Side-chain replacements in a minibinder for mitochondrial acyl carrier protein

The target is the carrier domain of the mitochondrial acyl carrier protein of Neurospora crassa, which holds growing acyl chains during fatty acid synthesis. Its site is mostly helical, with a small hydrophobic patch among many acidic side chains.

Target sequence: DEVFSRIAQVLSGFDKVNDPKNITETAHFANDLGLDSLDTVEVVMAIEEEFSIEIPDKDADQIHSVDKAVEYILSQP

Starting binder, 93 residues: SGEIRALRAEIERLRRLYLRIVAEAPDSEAELERIKREAKAALSPIKNKLLRIFGGTTSPDIIRAAEELGLALDKALRSVFRAIRRRVRAIHQ

Modelled complex:
């Protein structure tokens, strides 16, 4: 899955994400990857940059796992 | 509740401060990245204080106020990060 692979690449760039095996299709940013809410803000913004999109604040508040990020990207025109 | 009011004021002060710093920053991706790290470091202690408030109370009113403050903290950081991103994009134009 191209979208998943690109999101995984973004996540692998974060220092707190030590083991790429933890980056699963359903990984929760906080629970599975150890990212706090400030890290999560940075992750969502890195995803915006990778995919050249702008994610409104209300949608960004709902993206707290890899599958939610993939779902959001695939729902974009 | 006095501590929550003080933290709310501090979040707003830091948001305004860092938005000004970003607006006045030189056209340097390295400098903008440094400012991003500094903003995150300045706001992180507030997150730790919120966690201590959650751990120190069972009051529903205090818990609700602390939750609202956590959302405000996230929005402040997002605001600063968006300003930085706009500056970096302008450099690459």
């Amino acid at each position: 899955d191209e979208v998943f692979s690109r999101i995984a690449q973004v996540l692998s760039g974060f220092d707190k994400v030590n083991d790429p095996k933890n980056i699963t299709e359903t990984a929760h940013f906080a629970n599975d990857l150890g990212l706090d809410s400030l890290d999560t803000v940075e992750v969502v913004m890195a995803i915006e940059e990778e995919f050249s999109i702008e994610i409104p604040d209300k949608d960004a508040d709902q993206i707290h796992s890899v599958d939610k990020a993939v779902e959001y990207i695939l729902s974009q025109p | 509740s006095g501590e929550i009011r003080a933290l709310r004021a501090e979040i707003e002060r830091l948001r305004r401060l860092y938005l000004r710093i970003v607006a006045e920053a030189p056209d340097s991706e390295a400098e903008l990245e440094r400012i991003k790290r500094e903003a995150k470091a300045a706001l992180s202690p507030i997150k730790n204080k919120l966690l201590r408030i959650f751990g120190g109370t069972t009051s529903p009113d205090i818990i609700r106020a602390a939750e609202e403050l956590g959302l405000a903290l996230d929005k402040a950081l997002r605001s600063v990060f968006r300003a930085i991103r706009r500056r970096v994009r302008a450099i690459h134009q």

On the target, Leu38, Val41 and Met45 form the patch, while Asp36, Asp39, Glu42, Glu48, Glu49, Glu54, Asp57 and Asp61 supply negative charge. The binder meets them with its second and third helices. Each step alters the current lead, meaning the best binder so far, and is compared with it. All structures and binding effects here come from computation rather than experiment.

Step 1. Problem: Up, down or flat: how does tryptophan in place of Arg78 affect predicted binding? Solution: Down. On the binder's third helix, Arg78 rests against target Val41 and forms salt bridges with target Asp57 and Asp61. The variant has no reliable modelled pose, plausibly because a bulky, neutral ring cannot pair with those charges. The starting design remains the current lead.

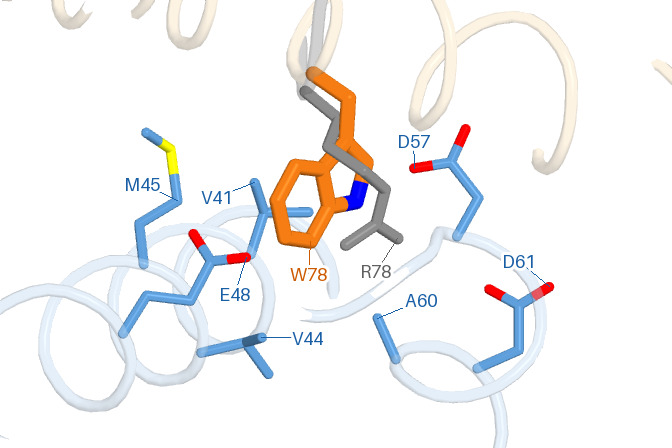
Tryptophan in place of Arg78 near target Val41, Asp57 and Asp61, with the old side chain gray, the new one orange and target residues blue. Dashes in these pictures mark polar contacts in a single prediction; some don't hold up in repeat predictions, and the text doesn't count them.

Step 2. Problem: Does aspartate in place of Phe81 improve recognition of the target? Solution: No, predicted recognition worsens. Phe81, on the third helix, covers target Val41 and Met45, whereas the variant cannot be placed with confidence. A carboxylate probably suits neither this greasy patch nor its acidic surroundings. Phenylalanine stays.

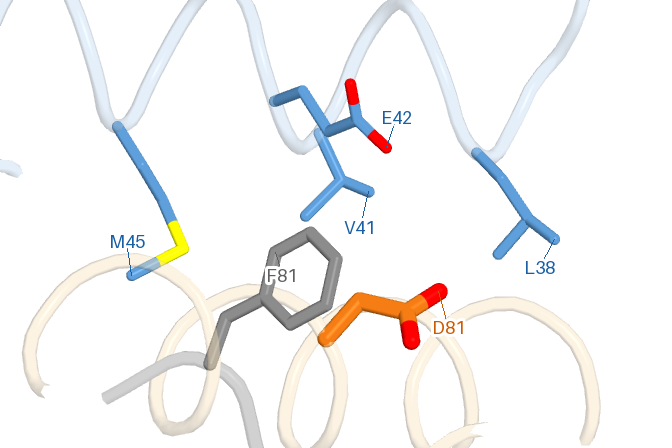
Aspartate in place of Phe81, with target Leu38, Val41, Glu42 and Met45.

Step 3. Problem: With glycine in place of Lys40, asparagine in place of Arg78 and valine in place of Arg82, does the variant bind more tightly than the current lead? Solution: No; predicted binding is weaker. Lys40, on the second helix, pairs with target Glu42. On the third, Arg78 pairs with target Asp57 and Asp61, and Arg82 with target Glu48 and Asp57. The variant's pose is uncertain, likely from losing these positive charges, though no single replacement can be blamed. None is kept.

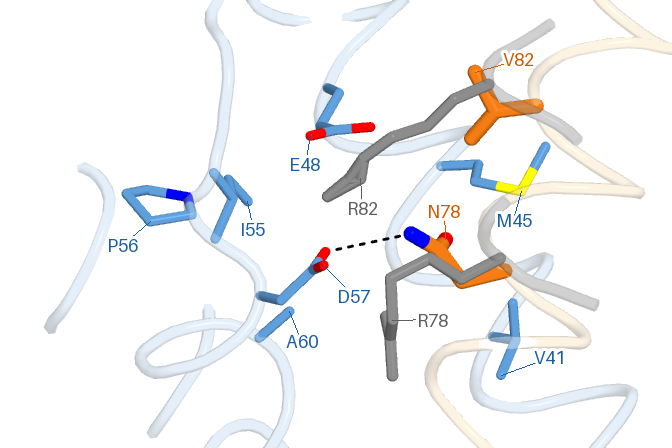
Valine in place of Arg82 and asparagine in place of Arg78, with target Val41, Met45, Glu48 and Asp57.

Step 4. Problem: Up, down or flat: how do phenylalanine in place of Leu77 and glutamine in place of Arg85 affect predicted binding? Solution: Up, by a wide margin. On the third helix, Phe77 keeps leucine's contacts with target Leu38 and Val41 and also reaches target Glu42. Gln85 stays against target Met45 but trades a salt bridge with target Glu48 for a hydrogen bond to target Glu49. Binder Lys40, Lys47 and Leu71 gain packing, while Arg82 loses its bridge to target Asp57. The larger ring may fill the interface better, but the two effects cannot be separated. Both replacements enter the current lead.

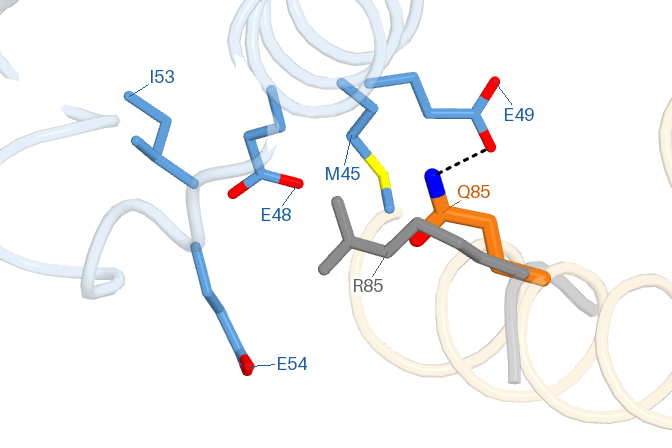
Glutamine in place of Arg85, with target Met45, Glu48 and Glu49.

Step 5. Problem: Does isoleucine in place of Arg82 improve recognition of the target? Solution: No, predicted recognition worsens sharply. In the current lead, Arg82 lies against target Met45 and Glu54 and bridges to target Glu48 and Glu54. No dependable pose emerges with isoleucine, presumably because it lacks both reach and charge. Arginine stays.

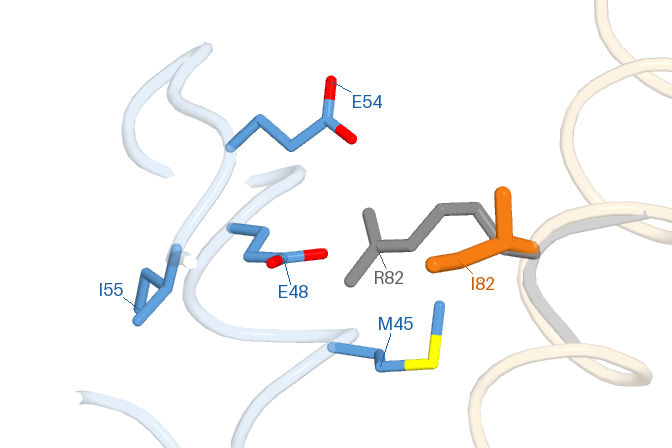
Isoleucine in place of Arg82, overlaid on the earlier design's pose, with target Met45, Glu48 and Glu54.

Step 6. Problem: With arginine in place of Lys75, does the variant bind more tightly than the current lead? Solution: Yes, it is predicted to bind more tightly. Either side chain at this third-helix position touches target Asp57, but arginine adds a salt bridge to target Asp61, probably through its longer reach. That appears to outweigh lost packing between binder Lys40 and target Asp39, and between binder Arg78 and target Asp57. Arg75 is carried forward.

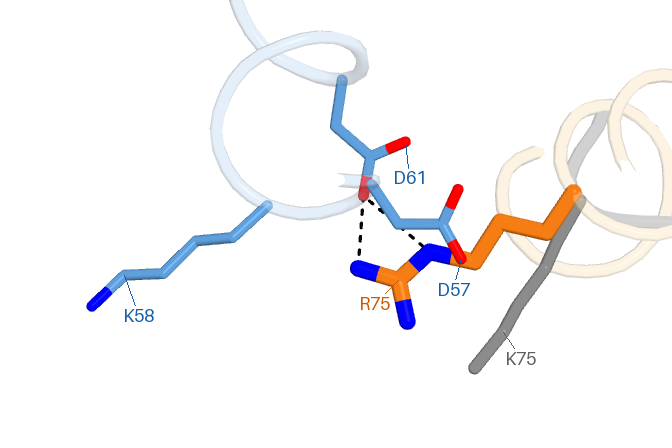
Arginine in place of Lys75, with target Asp57, Lys58 and Asp61.

Step 7. Problem: Up, down or flat: how does leucine in place of Phe81 affect predicted binding? Solution: Up. Phe81 now contacts target Glu42 and Met45, and leucine adds target Val41. Elsewhere, binder Lys47 exchanges packing against target Ser37 for a salt bridge with target Asp36, and binder Arg89 gains one with target Glu49. The benefit may therefore come from the wider interface settling differently. Leu81 joins the current lead.

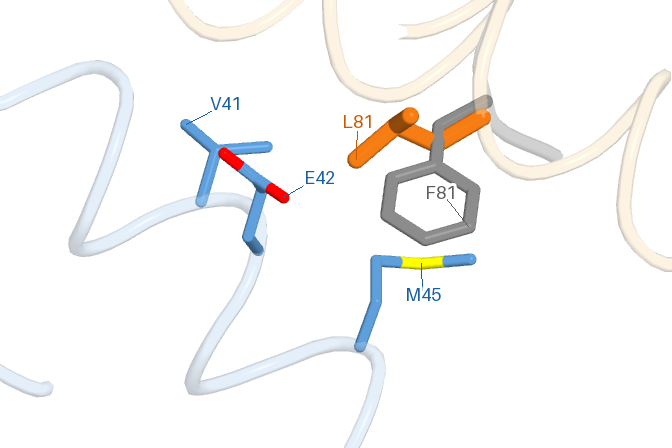
Leucine in place of Phe81, with target Val41, Glu42 and Met45.

Step 8. Problem: Does glutamate in place of Leu43 improve recognition of the target? Solution: No, predicted recognition is far worse. Leu43, on the second helix, only grazes target Leu38, so lost contact hardly explains why the variant finds no convincing pose. A negative charge may be costly beside a hydrophobic residue on an acidic target, or may disturb the binder's own packing. Leucine stays.

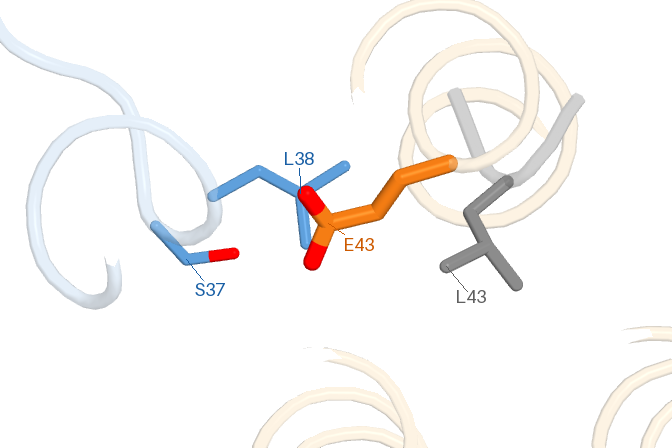
Glutamate in place of Leu43, overlaid on the earlier design's pose, with target Ser37 and Leu38.

Step 9. Problem: With arginine in place of Lys36, does the variant bind more tightly than the current lead? Solution: No, predicted binding is essentially unchanged. Both side chains reach from the second helix to form a salt bridge with target Glu42, suggesting that either positive group serves. Lysine is retained.

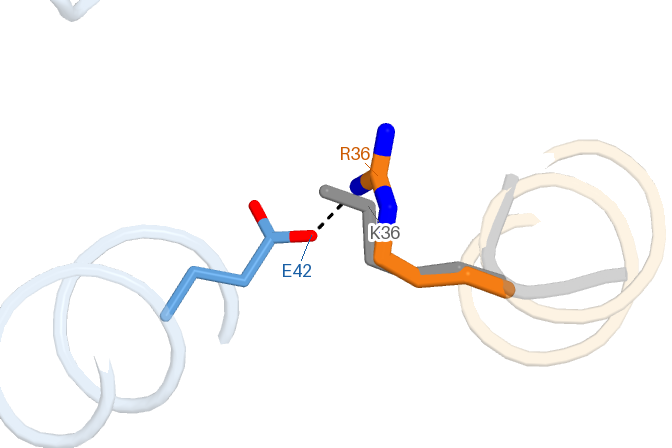
Arginine in place of Lys36, with target Glu42.

Step 10. Problem: Up, down or flat: how does proline in place of Arg82 affect predicted binding? Solution: Down, steeply. Proline cannot reproduce arginine's bridges to target Glu48 and Glu54, and the variant's placement is unreliable. Lacking a backbone amide hydrogen, proline may also distort the third helix. The current lead stands.

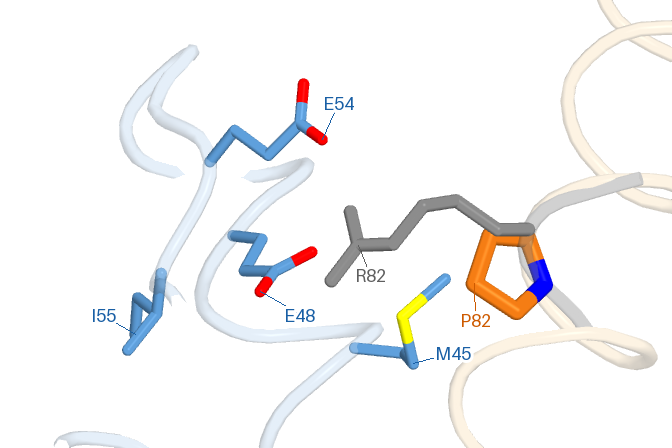
Proline in place of Arg82, overlaid on the earlier design's pose, with target Met45, Glu48 and Glu54.

Step 11. Problem: Does valine in place of Arg78 improve recognition of the target? Solution: No, predicted recognition worsens greatly. Valine still touches target Val41 but loses target Met45 and the bridges to target Asp57 and Asp61. Among other shifts, binder Lys47 parts from target Asp36, and binder Glu33 comes near the like charge of target Glu42. Hydrophobic contact alone seems insufficient here, and Arg78 stays.

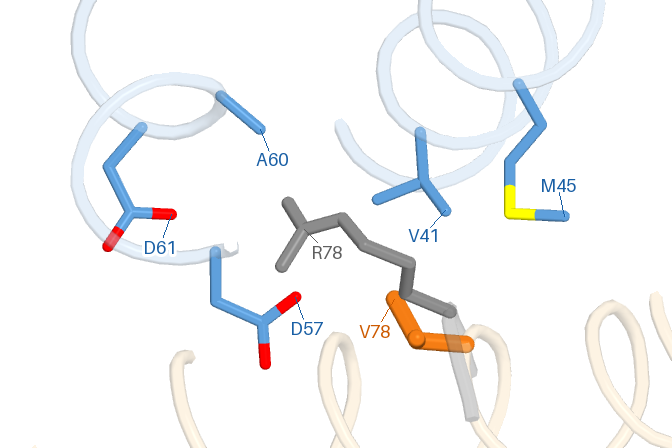
Valine in place of Arg78, with target Val41, Met45, Asp57 and Asp61.

Step 12. Problem: With phenylalanine in place of Leu43, does the variant bind more tightly than the current lead? Solution: No, modelled binding is about the same. Like leucine, the ring merely brushes target Leu38, so extra hydrophobic bulk appears tolerated but unrewarded. Leucine is retained.

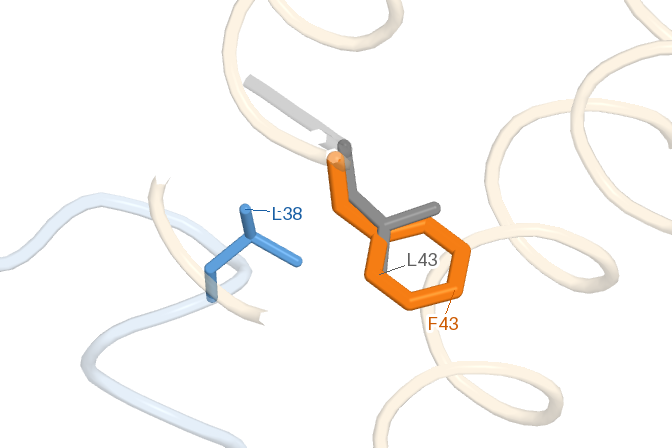
Phenylalanine in place of Leu43, with target Leu38.

Step 13. Problem: Up, down or flat: how does tryptophan in place of Arg82 affect predicted binding? Solution: Far down. Tryptophan lies against target Met45 and Glu48 and hydrogen-bonds to the latter, but this position's two salt bridges vanish. Binder Arg78 gains contacts with target Glu48 and Ile55 while losing its bridge to target Asp61. Packing and a neutral hydrogen bond apparently cannot substitute for charge. Arg82 stays.

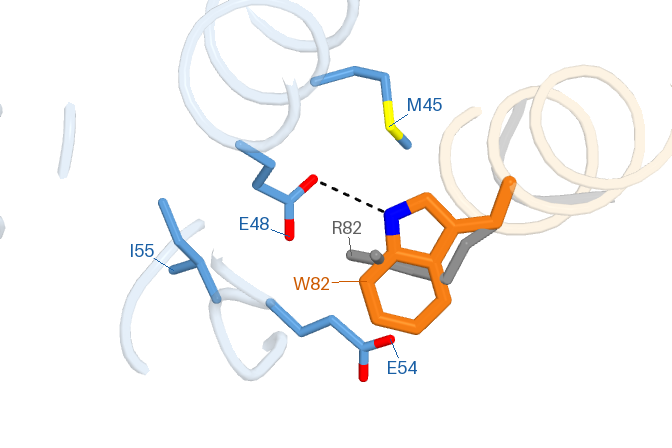
Tryptophan in place of Arg82, with target Met45, Glu48, Glu54 and Ile55.

Step 14. Problem: Do lysine in place of Arg75 and lysine in place of Arg78 improve recognition of the target? Solution: No, predicted recognition is much worse. Both arginines engage target Asp57 and Asp61, and although the lysines preserve charge, they yield no trustworthy pose. Arginine's broad, hydrogen-bonding guanidinium group may matter here. Undoing step 6 probably contributes, and the cost at position 78 alone is unknown. Both arginines remain.

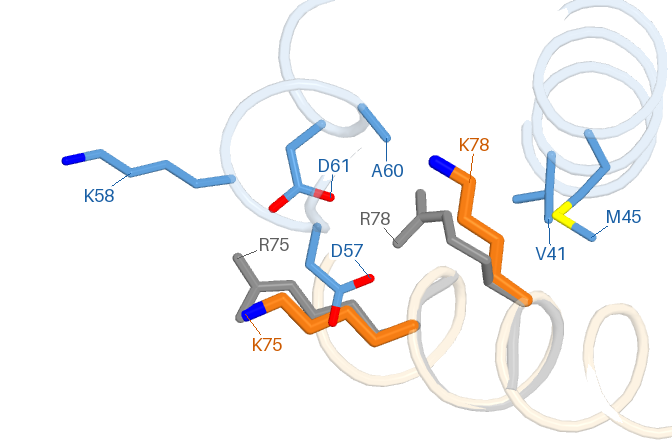
Lysines in place of Arg75 and Arg78, overlaid on the earlier design's pose, with target Val41, Asp57 and Asp61.

Step 15. Problem: With arginine in place of Lys47, alanine in place of Leu69 and arginine in place of Gln85, does the variant bind more tightly than the current lead? Solution: Yes, tighter binding is predicted. Arg85 keeps contact with target Met45 and, where glutamine offers a hydrogen bond, forms salt bridges with target Glu48 and Glu49. Binder Arg82 switches from target Glu54 to target Asp57. On the second helix, Arg47 pairs with target Asp36 as lysine does; on the third, neither residue at position 69 steadily touches the target. The added charge at 85 is a plausible contributor, but it is not tested alone. All three are carried forward.

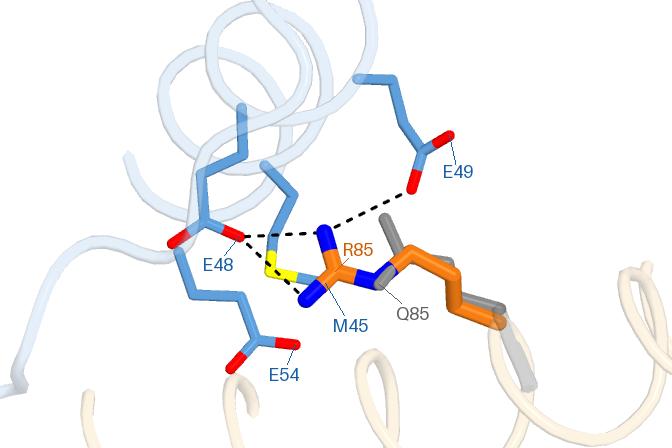
Arginine in place of Gln85, with target Met45, Glu48 and Glu49.

Step 16. Problem: Up, down or flat: how do glycine in place of Lys40 and lysine in place of Arg89 affect predicted binding? Solution: Down. Lys40 lies along target Leu38 and Glu42 and bridges to target Asp39 and Glu42, whereas glycine scarcely reaches target Leu38. On the third helix, Lys89 fails to hold arginine's bridge to target Glu49. Either loss could matter, and neither replacement is kept.

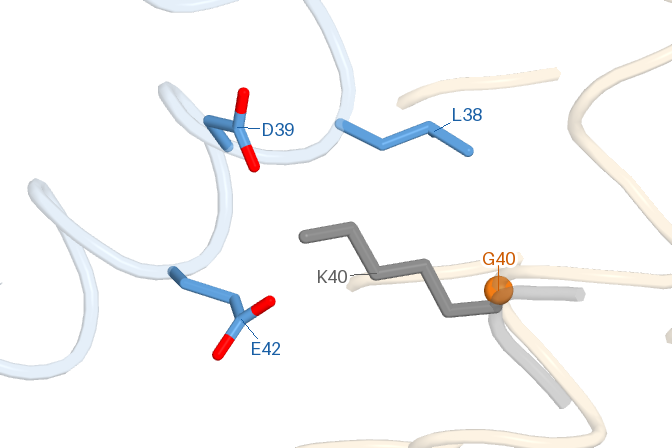
Glycine in place of Lys40, with target Leu38, Asp39 and Glu42.

Step 17. Problem: Does tyrosine in place of Leu81 improve recognition of the target? Solution: No; predicted recognition is essentially unaffected. Tyrosine keeps contact with target Glu42 and Met45 but loses target Val41. Binder Arg78 gains packing against target Met45, while binder Arg85 loses packing against target Met45 and Glu49. These contacts do not explain why tyrosine matches leucine when phenylalanine falls short. Leucine stays.

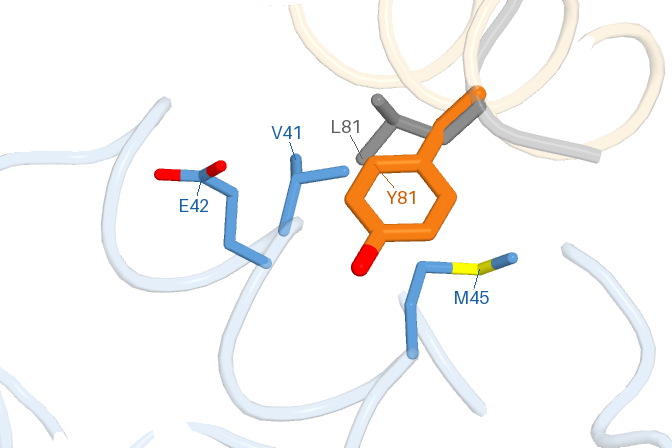
Tyrosine in place of Leu81, with target Val41, Glu42 and Met45.

Step 18. Problem: With aspartate in place of Ser44, histidine in place of Arg47 and phenylalanine in place of Arg82, does the variant bind more tightly than the current lead? Solution: No; predicted binding is far weaker. On the second helix, Ser44 only skims target Leu38, while Asp44 brings a like charge near target Asp36, just as His47 loses the bridge to that residue. Phe82 gives up the bridges to target Glu48 and Asp57 and a hydrogen bond to the backbone of target Ile55. Each replacement plausibly worsens the charge match, though their shares are unknown. None is kept.

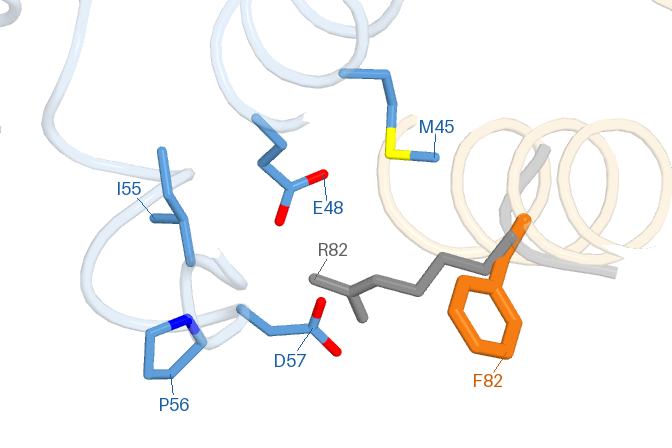
Phenylalanine in place of Arg82, with target Met45, Glu48, Ile55 and Asp57.

The best design overall comes from step 15, with a confidently modelled interface and far better predicted binding than the start. It differs from the start by Arg47, Ala69, Arg75, Phe77 and Leu81, since position 85 returns to arginine.

Final binder: SGEIRALRAEIERLRRLYLRIVAEAPDSEAELERIKREAKAALSPIRNKLLRIFGGTTSPDIIRAAEEAGLALDRAFRSVLRAIRRRVRAIHQ

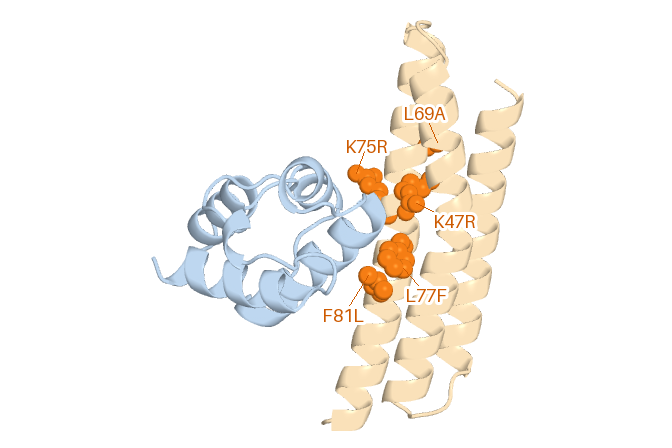
The whole final complex, with the target pale blue, the binder pale orange and side chains that differ from the start as orange spheres.

For this target, the predictions favor a hydrophobic center surrounded by long, positive side chains. Binder Phe77 and Leu81, helped by Leu73, cover target Leu38, Val41 and Met45, and tyrosine serves about as well at 81. The clearest preferences are for arginine at binder positions 75 and 78, facing target Asp57 and Asp61, and at 82, facing target Glu48 and nearby acids. Binder Lys40, Arg47, Arg85 and Arg89 extend the salt bridges, though their support comes from combined replacements. Binder position 36 accepts lysine or arginine, and position 43 leucine or phenylalanine. The predictions disfavor neutral residues at 78 or 82, lysines at 75 and 78 together, and acidic residues at 43, 81 and possibly 44.